# Side-chain replacements in a minibinder for a DUF5666 protein

The target was a DUF5666 domain-containing protein from Burkholderiales.

Target sequence: MMKLNSLMQTTVLAMGMAVMGSALAHGPAKAEHGGIVQVANDVGFELVAEADGATIYLTDHGLPMSSTGISGKITVLQGTQKAEAAIKAAGDNKLRADGVKIASGAKIVAVLDNVEEKTATVRFAVK

Starting binder sequence: QRERFRREAEEYLLLAARQGAAAAIAAAQREPEESEEYAIFLIVLEDELEEFGAAGGSEALVDEDVDRFDERMDKFSQ

Co-folded model of the target and the binder:
Amino acid sequence: MMKLNSLMQTTVLAMGMAVMGSALAHGPAKAEHGGIVQVANDVGFELVAEADGATIYLTDHGLPMSSTGISGKITVLQGTQKAEAAIKAAGDNKLRADGVKIASGAKIVAVLDNVEEKTATVRFAVK
Amino acid sequence: QRERFRREAEEYLLLAARQGAAAAIAAAQREPEESEEYAIFLIVLEDELEEFGAAGGSEALVDEDVDRFDERMDKFSQ
Repeated sequence: MMKLNSLMQTTVLAMGMAVMGSALAHGPAKAEHGGIVQVANDVGFELVAEADGATIYLTDHGLPMSSTGISGKITVLQGTQKAEAAIKAAGDNKLRADGVKIASGAKIVAVLDNVEEKTATVRFAVK
Repeated sequence: QRERFRREAEEYLLLAARQGAAAAIAAAQREPEESEEYAIFLIVLEDELEEFGAAGGSEALVDEDVDRFDERMDKFSQ
């Protein structure tokens, strides 16, 4: 009957992870994967938080941007705790970080090297 | 670098007292993240601004809130 497991805590977020393009369709930077979108250096970053890590999708002027050669670090601030993990290219326009727990209310800083030959720093608030 | 963040936090708290927490938060949200340390500063600042506004923050309370901000920053420096 119902989906459900995430309904009580992050219903929109859980449903949006598998749904393409329908979560948010508005403004100059839109979420295509049910995540949180931030822009830095004219590059769009959509973070999709998962229990065991995060995926970041890259766009340049609304089009997928290759993640090849990009790496970095994710920092997760949760309450008074800070956890860090490496961010690695994961094929196509994706970056992946594993080994961090991300829950509702977390604050995230991603520092990414080699984004169009520059370092990009972006922050996200997980709802 | 901590003294610079403390002074900047005071400026935002004064803005919140004079024009409201939403105005100060919007201003903080427009700041580019120039480093990881500055991004963490902005995260802590926004949380402090929200609490300041919820408490009915006034100019008389700014010094106390700057001290609270500084304590929160110290937790992530260790």

All structures and outcomes here were predicted by computation, and none was checked by experiment.

1. The first replacement, I43K, put lysine on the binder's third helix, where isoleucine had rested against target L77, K107 and R123. Predicted affinity fell sharply, and the variant could not be placed reliably on the target. A positive charge between two basic target side chains was probably repelled.

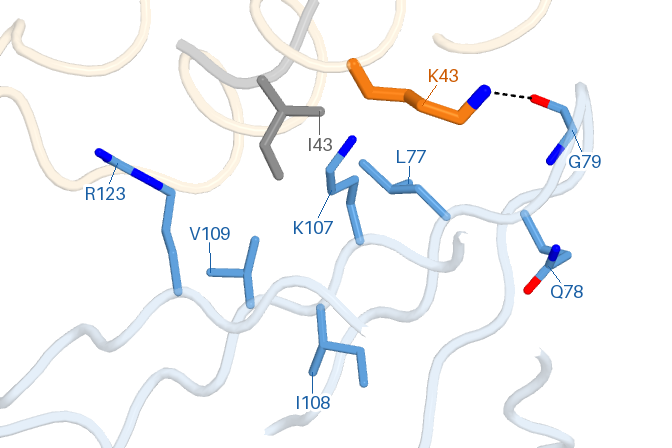
I43K near target L77, K107 and R123, with the old side chain in gray, the new one in orange and target residues in blue. Dashes in these pictures mark polar contacts in a single prediction; only those that persist from model to model count as bonds in the text.

2. L42Q and I43V changed neighbors that both touched target R123, with I43 also reaching target L77 and K107. The variant underperformed in silico. The binder shifted, although V43 kept the same partners and Q42 added a hydrogen bond to R123. These contacts did not explain the loss.

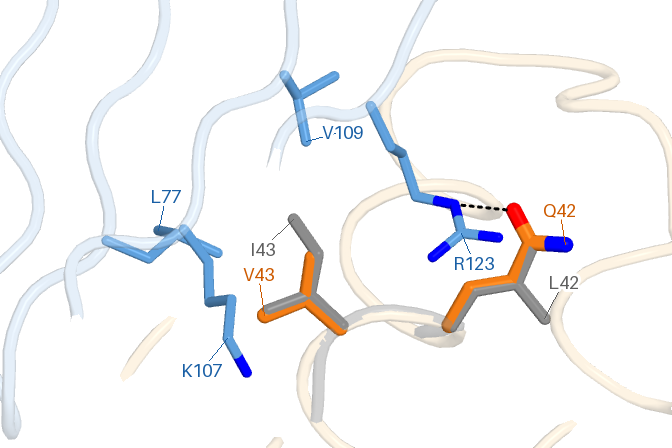
L42Q and I43V beside target L77, K107 and R123, with the old binder overlaid on the new pose.

3. Q29E, A39V and I43G came together. Q29 had grazed target R123, A39 had sat against target V109, and I43 against target L77, K107 and R123. Predicted binding was much weaker, with no dependable bound structure. Glycine may have loosened the helix, but its effect could not be separated from the others.

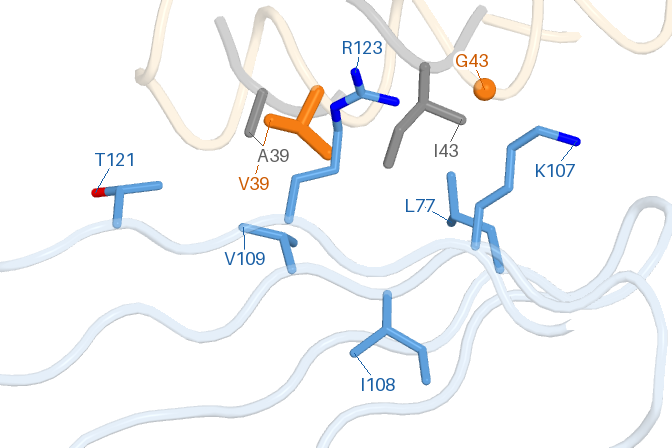
A39V and I43G near target L77, K107, V109 and R123.

4. E33S shortened a loop residue that had touched target T121 and held target R123 through packing, a salt bridge and a hydrogen bond to its backbone. Predicted affinity rose greatly, and this variant became the baseline. S33 still touched T121 and hydrogen-bonded to R123. The backbones of binder Q29 and E31 gained hydrogen bonds to that arginine, while binder E46 lost its salt bridge to it. The smaller residue may have let the arginine settle more comfortably against the binder.

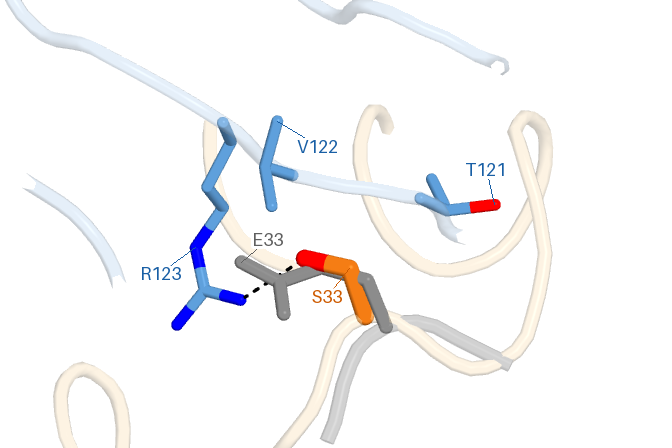
E33S beside target T121, V122 and R123.

5. The next variant combined A28W, A39Y and F76M. The A28 backbone had bonded to target R123, A39 had touched target V109 and R123, and F76 had lain against target L77, T80 and K82. It was a far poorer predicted binder, with no trustworthy placement. Crowding by either new aromatic ring was a plausible cause.

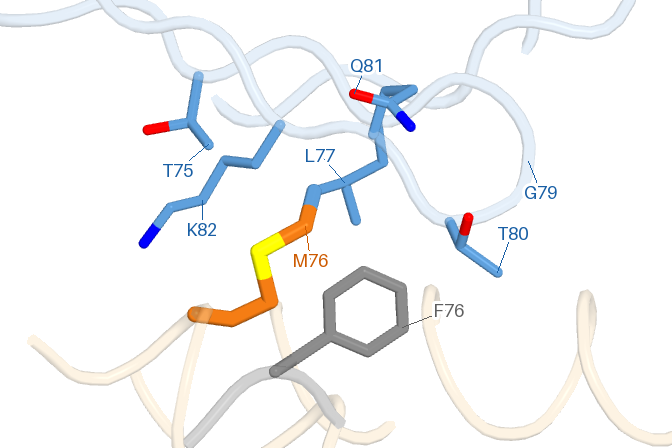
F76M near target L77, T80 and K82.

6. I43S put a small polar side chain where isoleucine had met target L77, K107 and R123. Predicted affinity was about the same, and the baseline was kept. In a shifted pose, S43 touched only K107, and binder Q29 and E31 lost their bonds to R123. Binder E46 regained its salt bridge to R123 and binder D47 leaned on K107, so gains may have offset losses.

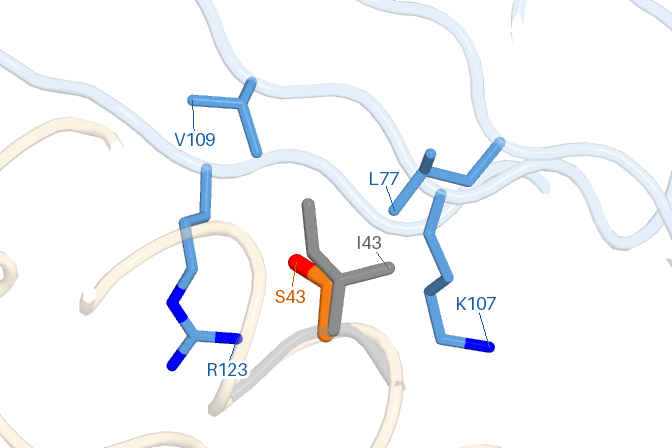
I43S near target L77, K107 and R123, with the old binder overlaid on the new pose.

7. S33Y and L42D replaced the serine that touched target T121 and bonded to target R123, and a leucine lying along the same arginine. The pair was predicted to bind worse. Y33 contacted both target residues, but the binder moved, D42 hardly reached R123, and the backbone bonds from binder A28, Q29 and E31 disappeared. Either added bulk or lost leucine packing could have been responsible.

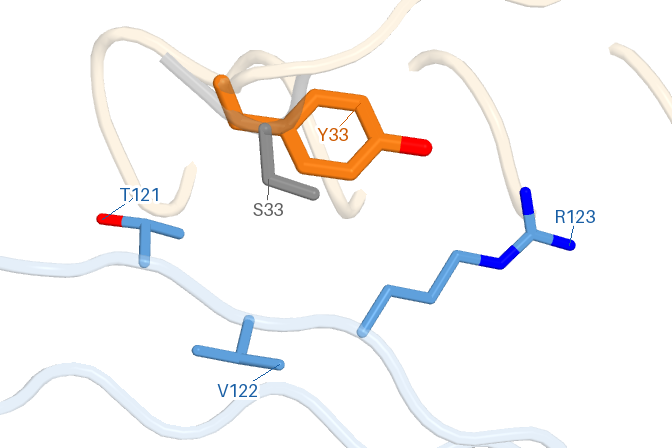
S33Y beside target T121, V122 and R123.

8. S33P changed that serine alone, at its contact with target T121 and R123. Predicted affinity fell. Proline kept the T121 contact, but the hydrogen bonds from binder positions 29, 31 and 33 to R123 were lost, while the salt bridge from binder E46 returned. The rigid ring may have restricted how the loop fitted around the arginine.

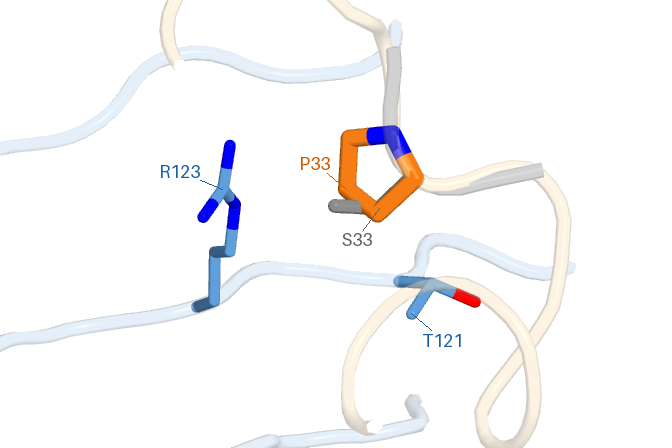
S33P near target T121 and R123, with the old binder overlaid on the new pose.

9. Y12R, I43S and F76L altered three helices. Y12 had no lasting target contact, I43 had touched target L77, K107 and R123, and F76 had touched target L77, T80 and K82. This variant underperformed badly in silico and gave no reliable complex. Since I43S alone had been tolerated, the cause probably involved the other replacements, perhaps through R12 disturbing the binder's own fold.

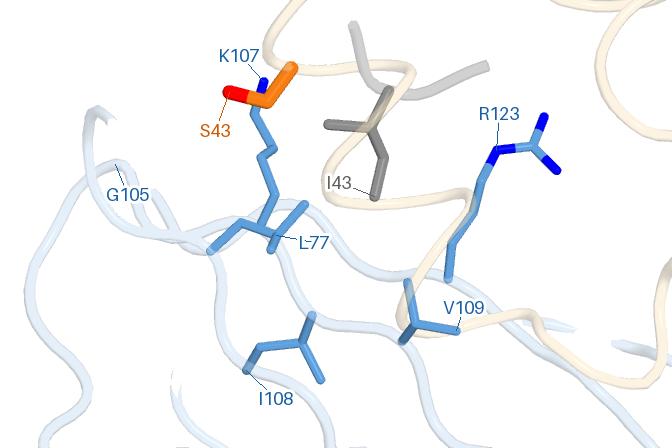
I43S near target L77, K107 and R123, with the variant overlaid on the earlier pose.

10. F76L by itself removed the ring that lay against target L77, T80 and K82. Predicted binding was essentially unchanged, and the baseline stayed. Leucine packed only against T80 but preserved the backbone hydrogen bond to K82, suggesting that the aromatic ring was dispensable.

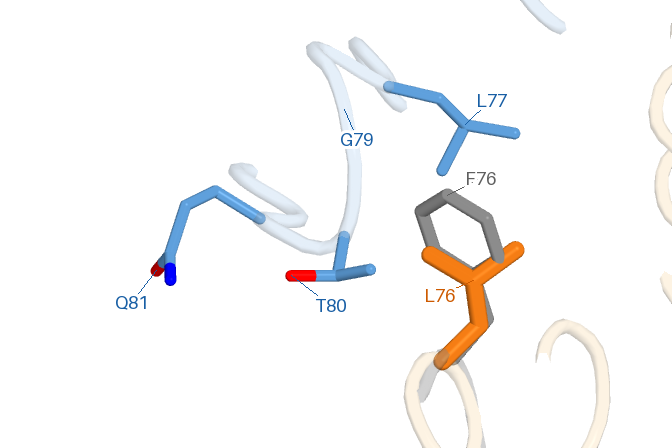
F76L near target L77, T80 and Q81, with the old binder overlaid on the new pose.

11. Q29R, S35T and A39I followed. Q29 had bonded through its backbone to target R123, S35 had brushed target T121, and A39 had fitted against target V109 and R123. Predicted affinity fell steeply. I39 touched all three target residues, but the pose moved and binder positions 28, 29, 31 and 33 lost their hydrogen bonds to R123. The larger residue at 39 may have pushed the loop away, though it was never tried alone.

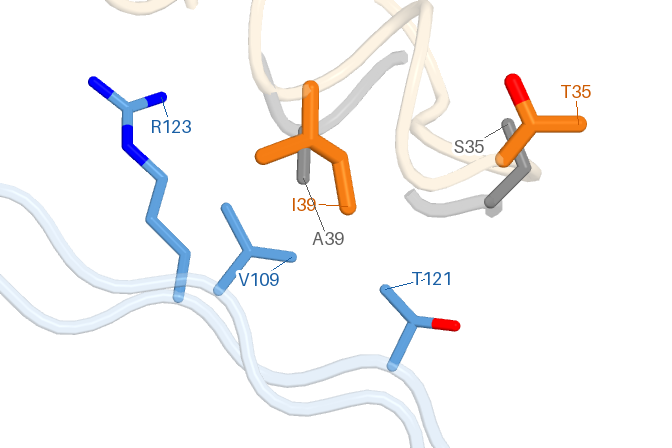
A39I and S35T beside target V109, T121 and R123.

12. E31D shortened a loop residue whose backbone bonded to target R123, while F76Y added a hydroxyl to the ring touching target L77, T80 and K82. The result was a poorer predicted binder. The pose shifted, yet D31 kept its bond and Y76 gained one to the backbone of target G79. The contacts offered no clear reason for the decline.

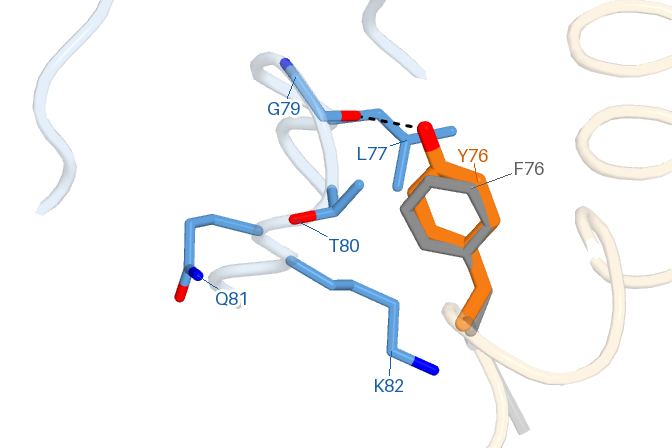
F76Y near target L77, G79, T80 and K82, with the old binder overlaid on the new pose.

13. S33D and L42M changed two neighbors of target R123, and E36K reversed a charge. E36 had formed a salt bridge with target K73, bonded to target T75 and touched target V109 and V111, close to the target's acidic E84. The variant was predicted to bind far worse. K36 paired with E84 but lost K73, T75 and V109, while D33 formed a salt bridge with R123 and M42 stayed against it. The new charge pairs apparently could not make up for what the three replacements cost.

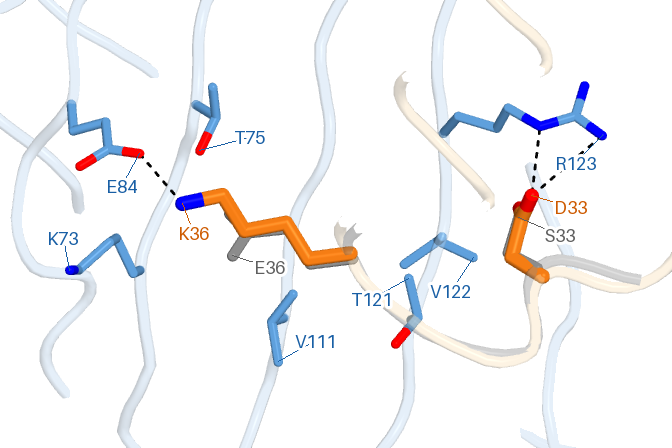
E36K and S33D near target K73, T75, E84 and R123, with the old binder overlaid on the new pose.

14. I43E, K75N and F76S replaced the isoleucine beside target L77, K107 and R123, a lysine skimming target T80, and the ring on target L77, T80 and K82. Predicted binding was far weaker, and no convincing complex emerged. Glutamate might have seemed suited to its basic neighbors, but removing two hydrophobic contacts with L77 at once may have cost too much.

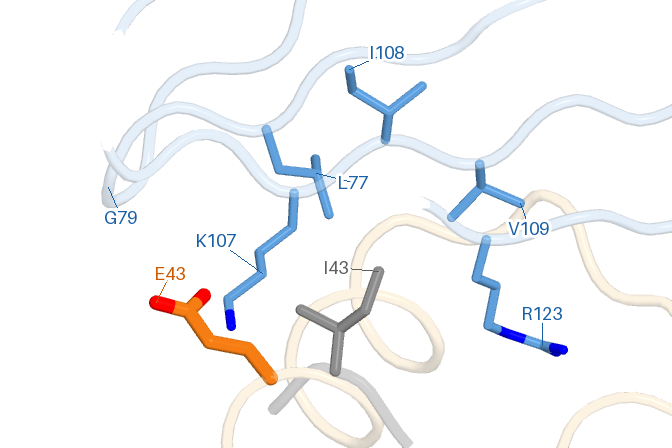
I43E near target L77, K107 and R123.

15. A28V enlarged a residue on the second helix whose backbone bonded to target R123. Predicted affinity held about level, so the baseline remained. Valine kept the bond, as might be expected for a contact that did not use the side chain.

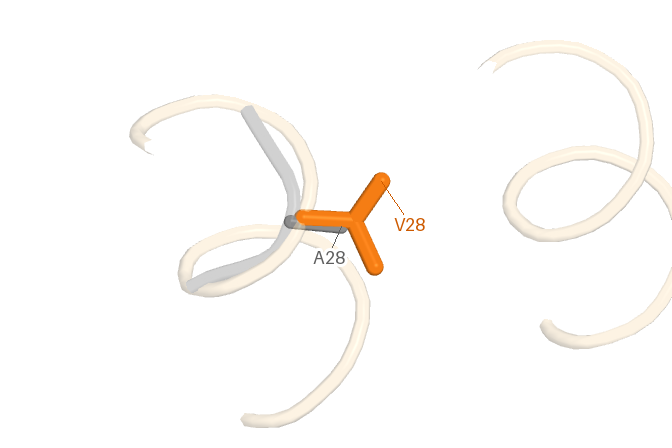
A28V, with no target residue close enough to be drawn.

16. A28V and I43S returned alongside S33V. All three old residues had contacted target R123, with S33 also touching target T121 and I43 touching target L77 and K107. The combination outperformed the baseline in silico and took its place. In a shifted pose, V33 lay against T121 and R123, S43 hydrogen-bonded to R123, and binder E46 formed a salt bridge with it. Binder E46 and D47 also packed against K107, while the backbone bonds to R123 disappeared. A28V and I43S had each been neutral alone, so the gain probably came from V33 or from the replacements acting together.

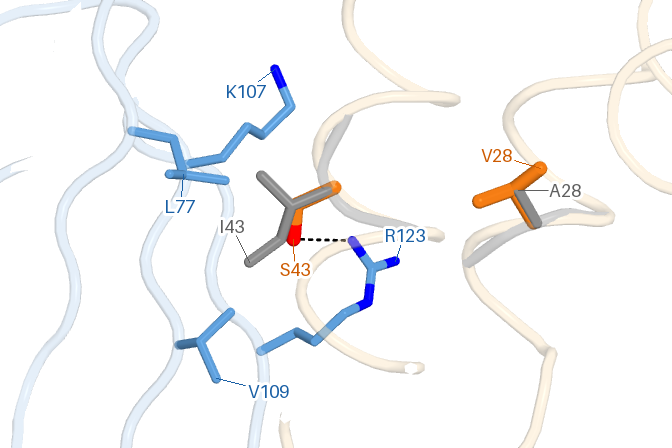
I43S and A28V with target L77, K107 and R123, the old binder overlaid on the new pose.

17. S35Q, E36R and L42I were applied next. S35 had grazed target T121, E36 had paired with target K73 and touched target V111, and L42 had rested on target R123. Predicted affinity fell. Q35 and I42 kept similar contacts, while R36 bonded to target T75 and paired with target E84 but sat near target K73 and K82. Repulsion from those lysines was a likely contributor.

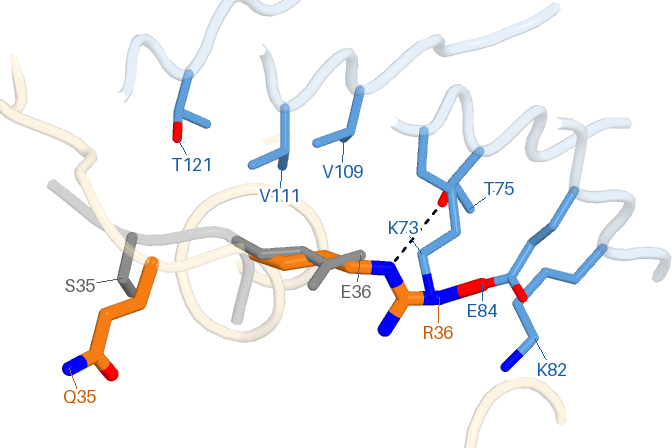
E36R and S35Q near target K73, K82, E84 and T121.

18. D65S and F76L both lay on the fourth helix. D65 had made no consistent target contact, whereas F76 had touched target L77, T80, Q81 and K82. This variant was predicted to bind better and became the baseline. L76 retained L77, T80 and K82, and a shift brought binder I40 onto L77 and binder K75 onto T80. S65 stayed clear of the target. Closer seating may have helped, but neither replacement was tried alone on this baseline.

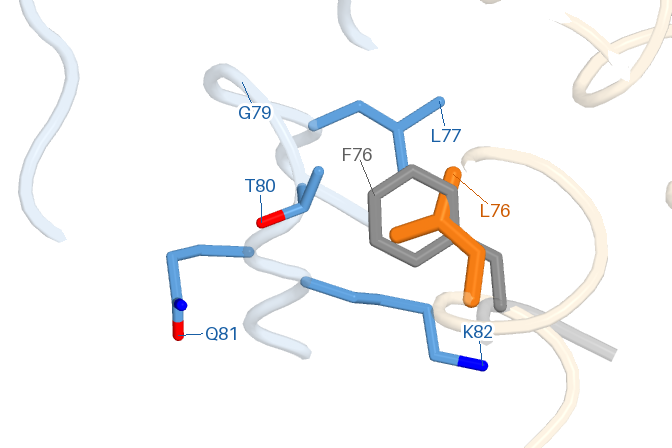
F76L beside target L77, T80, Q81 and K82.

19. L42D and D47Q replaced the leucine on target R123 and an aspartate that formed a salt bridge with target K107. Predicted binding was weaker. D42 still touched R123, but Q47 left K107 to bond with the backbone of target G79, and binder I40 lost target L77. A new salt bridge from binder E46 to K107 apparently did not compensate, and either replacement could have contributed.

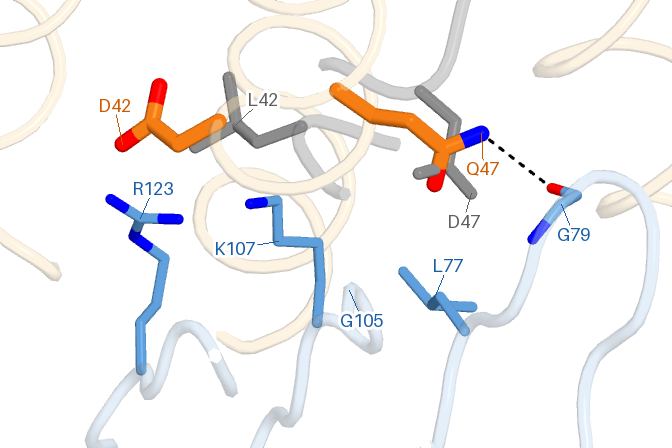
D47Q and L42D near target G79, K107 and R123.

The best design was variant 18, which carried A28V, E33V, I43S, D65S and F76L relative to the start. It was a far better predicted binder than the starting design, with a confidently modelled interface.

Final binder sequence: QRERFRREAEEYLLLAARQGAAAAIAAVQREPVESEEYAIFLSVLEDELEEFGAAGGSEALVDESVDRFDERMDKLSQ

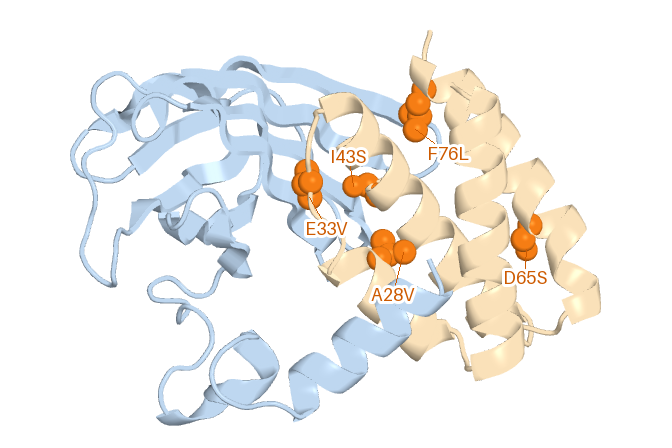
The final complex, with the target in pale blue, the binder in pale orange and the side chains that differ from the start as orange spheres.

Overall, the predictions favored a binder that surrounded target R123 and offered acidic partners to the target's lysines. At binder position 33, beside target T121 and R123, they preferred a compact, uncharged side chain: serine, or valine together with V28 and S43. Binder E36 paired with target K73, E46 with target R123, and D47 and E50 with target K107. Nonpolar packing came from the binder's small A39 on target V109, L42 on target R123, and I40 and L76 on target L77. Binder position 43 accepted isoleucine or serine, and position 76 phenylalanine or leucine.

The clearest things to avoid in the binder were lysine at 43 and glutamate or proline at 33. The predictions also disfavored positive charge at 36, larger residues at 39 and polar residues at 42, although that evidence came only from variants with several replacements.